Client: The target is a bacterial phosphoribosyl-AMP cyclohydrolase, an enzyme of histidine biosynthesis. The site spans a helix, neighbouring strands and nearby loops.

The target sequence is: MNTTLDFDKAGGLVPAVAQDADTGEVLMLAWMNREAFDETVRTGRAVYFSRSRNKLWRKGEESGHFQEVRGVFVDCDADTVLLKVKQIGGAACHEGYKSCFFRQLNEGELKVVAERIFDPKAVYKK

The starting nanobody is: QLQLVESGGGLVQAGGSLRLSCTASGSYYGAGWFRQGPGKEREFVAYIMVDSGSTYYADSVKGRFTISRDNAKNTLYLQMNSLKSEDTAVYYCAAFSVTYPYGRVWGKGTRVTVSS

Predicted starting complex, target first:
């Protein structure tokens, strides 16, 4: 088949998982429309689609903390993207953690189980 | 490893045309052209996605340049019409490899000089 991703199947958006290319750690999950995917491939830097802002989200554009794409993988039914990335700045999460999955559900509570790499107030002005 | 070989550059008069070619040794998700003029940073020119055939152009070349691909020859083309002196640059083919090492791979470039 010549189709890499089936955007029509999912109403124009596919989930995109970002994974640390070196360690294999899952960093975040976001969404891509066709334009975001095409720009990701064209530039080699991760571009997502922000559902809440209804526009492209060029990860790291404001902070310089780009996700340099080291590989693009498509799942078996072509409706999900896996990006293997080098996370510039070390933290994929806006809160300063390496992974956006820094809270563990434990006995009905969400507990922080990672250490903050940087202070978000020092990186993100307002 | 994916290899990209450009050809078709040369000297051309303003208002003229050139066609650049880029032959790839392997598969890619998308491929396109970038250029670097004297004393300038490398800038995006045109890009085509293999799966959808979608094309993208820099504003400065829209309507004058056309990107296309010959699937059987695994060759990318850039048809450049109505050339202007500001189009003078080294033109680089780039593609995003589907095989290791993954990521963008660059050709060596082909020089285009537009004389007035």

Consultant: All structures here are computed, and every verdict on binding comes from prediction, not measurement. Numbering is sequential along each chain, with no antibody scheme.

Client: Take the binder mutant p.Met49Arg/p.Ser52Gln/p.Phe96Asn. Met49 rests against target Phe37, Asp38 and Val41, Ser52 grazes Arg34, and Phe96 covers Val41, Val69 and Val72.

Consultant: It is predicted to bind far more weakly than the start, which remains our baseline. No reliable pose emerges. Polar side chains probably suit this hydrophobic patch poorly.

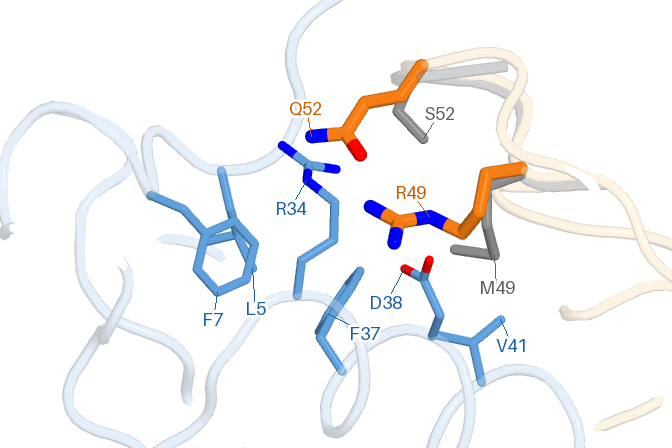
The binder's p.Met49Arg/p.Ser52Gln is overlaid on the baseline pose near target Arg34, Phe37 and Val41, with old side chains gray, new ones orange and target residues blue. Only one of the repeated predictions is pictured each time, with dashes for its possible hydrogen bonds; the text counts only contacts that most of the models share.

Client: What about p.Asp51Ser/p.Tyr102Phe/p.Arg104Leu? Asp51 touches target Thr4 and forms a salt bridge with Arg34, Tyr102 lies on Gly71 and Phe73, and Arg104 hydrogen-bonds to the backbone of Arg42 and Thr43.

Consultant: Predicted affinity is far lower. The placement is uncertain, but removing the groups behind the salt bridge and hydrogen bonds may be responsible.

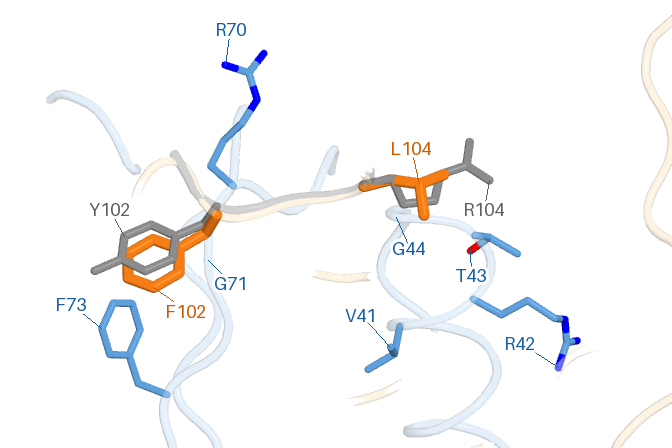
An overlay on the baseline pose shows p.Tyr102Phe/p.Arg104Leu near target Arg42, Thr43 and Phe73.

Client: And p.Gly103Ile/p.Arg104Trp? Gly103 skims target Val69 and Arg70, while Arg104 holds those backbone bonds.

Consultant: This is predicted to impair binding severely, leaving no dependable pose. Both substitutions may crowd the interface, and tryptophan cannot reproduce arginine's hydrogen bonding.

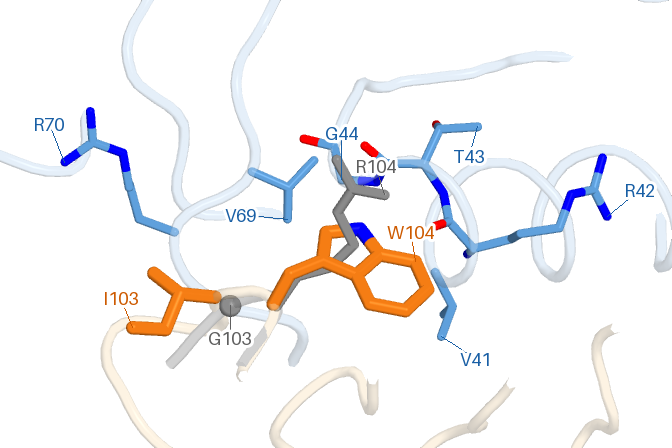
Here p.Gly103Ile/p.Arg104Trp is superimposed on the baseline pose beside target Thr43, Val69 and Arg70.

Client: How does p.Tyr29Leu/p.Ser52Lys fare? Tyr29 contacts target Val41 and Val72 and hydrogen-bonds to the latter's backbone. Ser52 hardly reaches Arg34.

Consultant: It is predicted to bind far more tightly and becomes the baseline. Leu29 keeps both valine contacts without the hydrogen bond, while Lys52 brings a like charge near target Arg34. Leucine's fit to the valines seems the likelier benefit, though neither substitution is isolated.

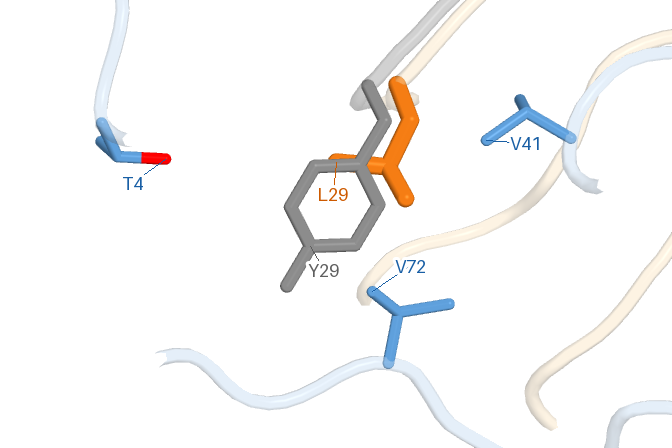
The substitution p.Tyr29Leu appears with target Val41 and Val72.

Client: Consider p.Lys52Glu/p.Tyr102Asn. Lys52 sits near target Arg34, and Tyr102 now rests on Gly71.

Consultant: Predicted affinity is higher, and both substitutions carry forward. Glu52 forms a salt bridge with target Arg34. Asn102 contacts target Gly71 and Val72, pairs backbone to backbone with Arg70, and hydrogen-bonds to the Val72 backbone. Binder Tyr100 also settles against target Gly71 and Phe73, and Asp51 gains a hydrogen bond to Thr4. Charge pairing and closer strand contact may both help.

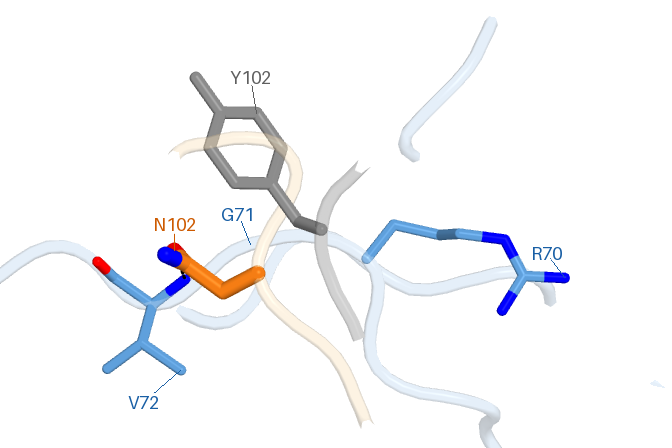
Target Arg70, Gly71 and Val72 are drawn around p.Tyr102Asn.

Client: What of p.Gly30Phe/p.Tyr47Trp/p.Tyr100Arg? Gly30 brushes target Val41, Tyr47 leans on Val41 and Arg42, and Tyr100 on Gly71 and Phe73.

Consultant: The mutant is predicted to bind much more weakly and has no clear placement. Added bulk may crowd the helix, while Arg100 gives up aromatic packing.

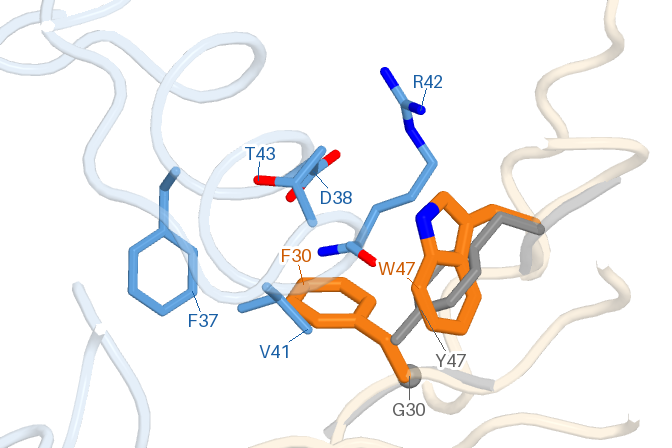
On the baseline pose, p.Gly30Phe/p.Tyr47Trp is overlaid near target Val41 and Arg42.

Client: And p.Tyr47Thr/p.Phe96Leu? Tyr47 meets target Val41 and Arg42, and Phe96 covers the valine patch.

Consultant: Predicted affinity is much lower, with no trustworthy pose. Smaller side chains may leave the patch poorly covered, although leucine is still hydrophobic.

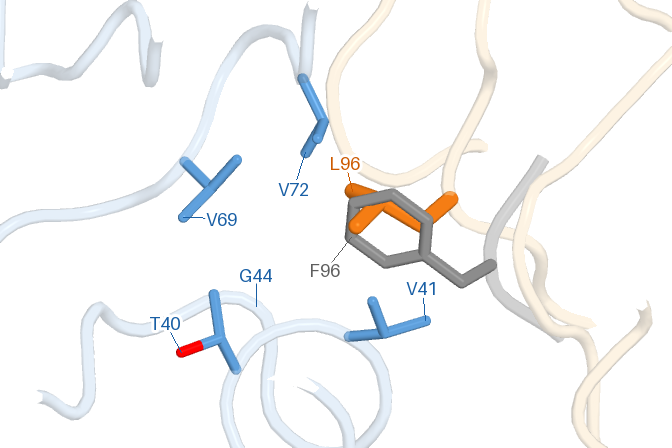
This view shows p.Phe96Leu with target Val41, Val69 and Val72.

Client: How about p.Met49Trp/p.Glu52Trp? Met49 currently touches target Asp38 and Val41, and Glu52 pairs with Arg34.

Consultant: Together they are predicted to impair binding greatly. No pose is convincing, but the large rings may not fit against the helix, and tryptophan cannot form the salt bridge.

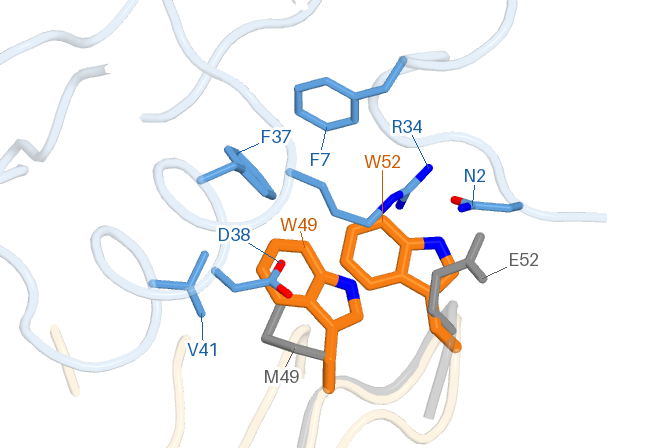
The baseline pose carries an overlay of p.Met49Trp/p.Glu52Trp near target Arg34, Asp38 and Val41.

Client: Take p.Glu52Tyr/p.Arg104Glu. Glu52 pairs with target Arg34, and Arg104 bonds to the backbone of Arg42 and Thr43.

Consultant: It is predicted to bind far more weakly. Tyr52 still contacts target Arg34 and hydrogen-bonds to it, but Glu104 scarcely reaches Arg42 or Thr43. Glutamate cannot donate hydrogen bonds to backbone carbonyls, which probably contributes.

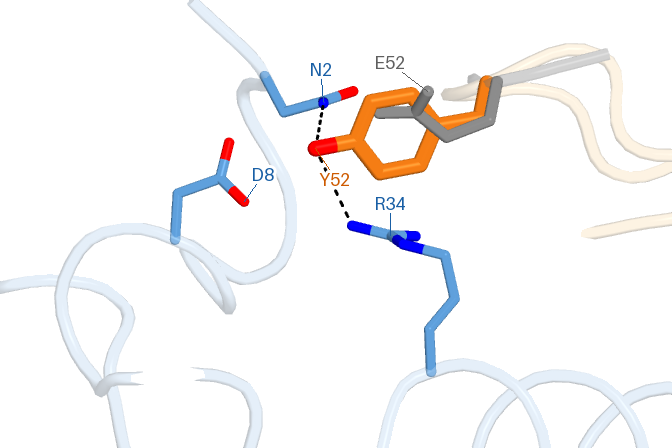
The substitution p.Glu52Tyr is shown with target Asn2, Asp8 and Arg34.

Client: What happens with p.Tyr47Trp/p.Pro101Trp? Tyr47 lies against target Val41 and Arg42, and Pro101 grazes Arg70.

Consultant: Predicted affinity is far lower. Trp47 keeps those contacts and Trp101 reaches target Ala21 and Arg70. However, binder Tyr100 and Asn102 leave target Gly71, and the backbone bond to Arg70 disappears. The bulk may displace the binder's loop.

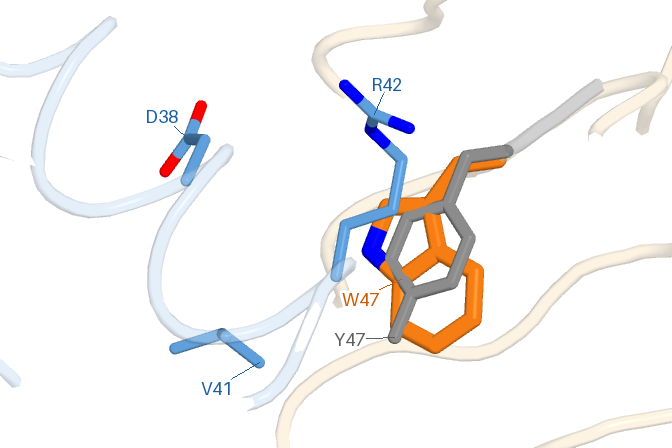
Target Asp38, Val41 and Arg42 accompany p.Tyr47Trp.

Client: And p.Tyr47Arg/p.Phe96Met/p.Arg104Asn? Tyr47 touches target Val41 and Arg42, Phe96 the valines, and Arg104 the backbone at the helix end.

Consultant: These are predicted to impair binding heavily, and the pose is unresolved. Arg47 may repel target Arg42, methionine lacks the flat ring, and asparagine may be too short.

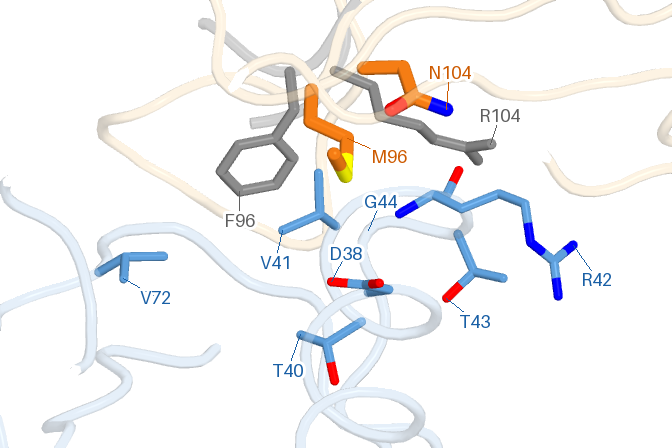
Overlaid on the baseline pose, p.Phe96Met/p.Arg104Asn appears near target Val41, Thr43 and Val72.

Client: Consider p.Tyr47Ser/p.Glu52Lys/p.Asn102Gln. Tyr47 contacts target Val41 and Arg42, Glu52 pairs with Arg34, and Asn102 bonds to the backbone of Arg70 and Val72.

Consultant: This mutant is predicted to bind more tightly and becomes the baseline. Ser47 retains only target Arg42, Lys52 and Gln102 make little contact, and Asp51 loses its hydrogen bond to Thr4. Meanwhile, binder Phe96 gains target Gly44 and Gly71, and Tyr100 gains Arg70. The rings may seat better, but the contacts do not fully explain the result.

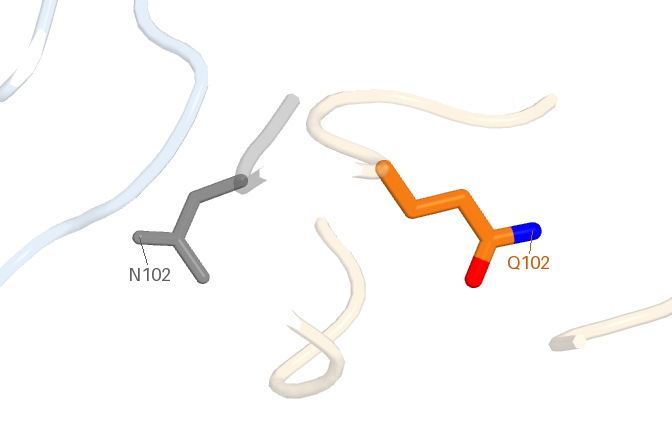
The substitution p.Asn102Gln is shown with the old binder laid onto the new pose and no target residue near enough to draw.

Client: What about p.Ser47Gly/p.Asp51Gly/p.Ser54Arg? Ser47 touches target Arg42, Asp51 meets Thr4 and pairs with Arg34, and Ser54 skims Asp38.

Consultant: Predicted affinity is much lower. The glycines make little or no contact, and binder Met49 loses target Phe37. Arg54 forms a salt bridge with target Asp38 but presses against the positive Arg34, probably a poor exchange for the Asp51 pairing.

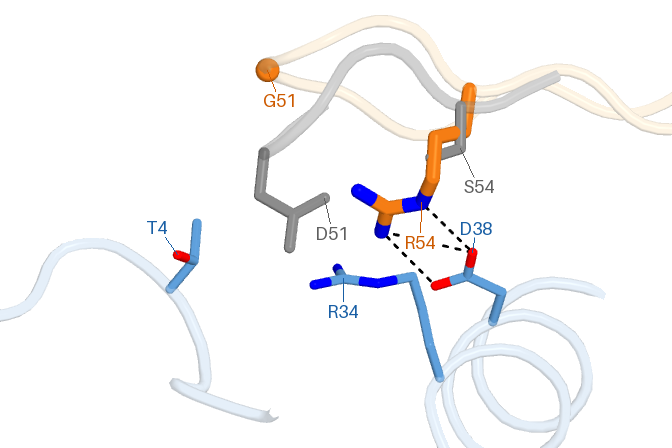
Here p.Asp51Gly/p.Ser54Arg appears with target Thr4, Arg34 and Asp38.

Client: How does p.Met49Ile/p.Phe96Trp fare? Met49 contacts target Phe37, Asp38 and Val41, while Phe96 spans the valines, Gly44 and Gly71.

Consultant: It is predicted to bind much more weakly, without a credible pose. Both residues stay hydrophobic, so branching or the larger ring may spoil the fit.

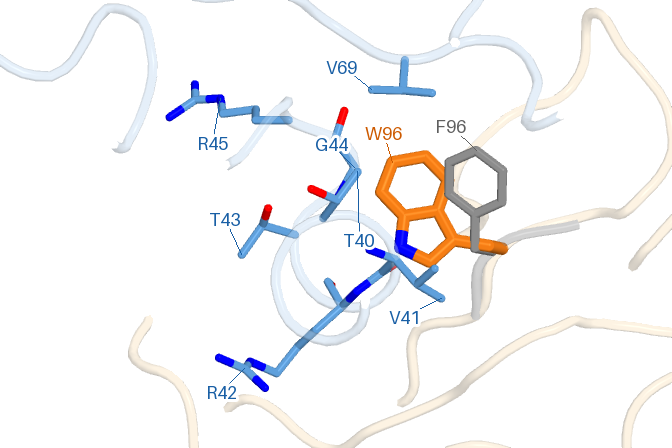
An overlay of p.Phe96Trp on the baseline pose includes target Val41, Gly44 and Val69.

Client: And p.Tyr100Thr/p.Arg104Ser? Tyr100 hydrogen-bonds to the target's Ala21 backbone and lies against Arg70, Gly71, Phe73 and Lys84. Arg104 still holds target Arg42 and Thr43.

Consultant: The pair is predicted to impair binding severely. No placement is reliable, and these short side chains probably cannot reach the same partners.

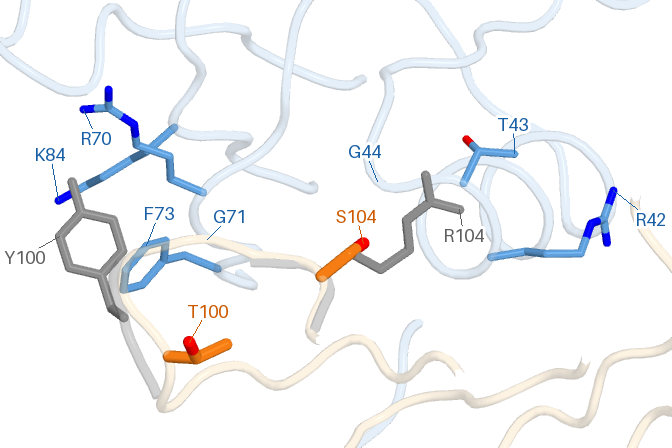
Superimposed on the baseline pose, p.Tyr100Thr/p.Arg104Ser is drawn with target Arg42, Thr43, Arg70 and Phe73.

Client: Which design comes out best overall?

Consultant: The one carrying p.Tyr29Leu/p.Tyr47Ser/p.Ser52Lys/p.Tyr102Gln. Its interface is confidently modelled, and its predicted affinity is far higher than the start's.

Its sequence is: QLQLVESGGGLVQAGGSLRLSCTASGSYLGAGWFRQGPGKEREFVASIMVDKGSTYYADSVKGRFTISRDNAKNTLYLQMNSLKSEDTAVYYCAAFSVTYPQGRVWGKGTRVTVSS

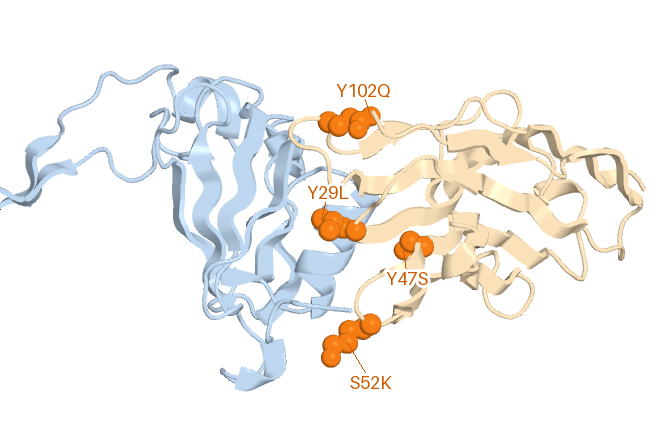
The final complex shows the target in pale blue and the binder in pale orange, with side chains that differ from the start as orange spheres.

Client: So what does this target want from a binder?

Consultant: The predictions favor fitted hydrophobic side chains, Leu29, Met49 and Phe96, around target Val41, and an aromatic Tyr100 against target Gly71 and Phe73. Around these, they favor an acidic Asp51 facing target Arg34 and a long hydrogen-bond donor, Arg104, at the backbone of Arg42 and Thr43. Binder Phe44 and Tyr56 contact target Arg42 and Asp38 respectively, but are never varied.

Binder positions 47, 52 and 102 can give up contacts in a favorable combination. Since substitutions always come in groups, each individual preference is an inference. Still, the predictions argue against making positions 49 and 96 polar or reshaping them, replacing Asp51, Tyr100 or Arg104, and adding bulk at 30, 101 or 103.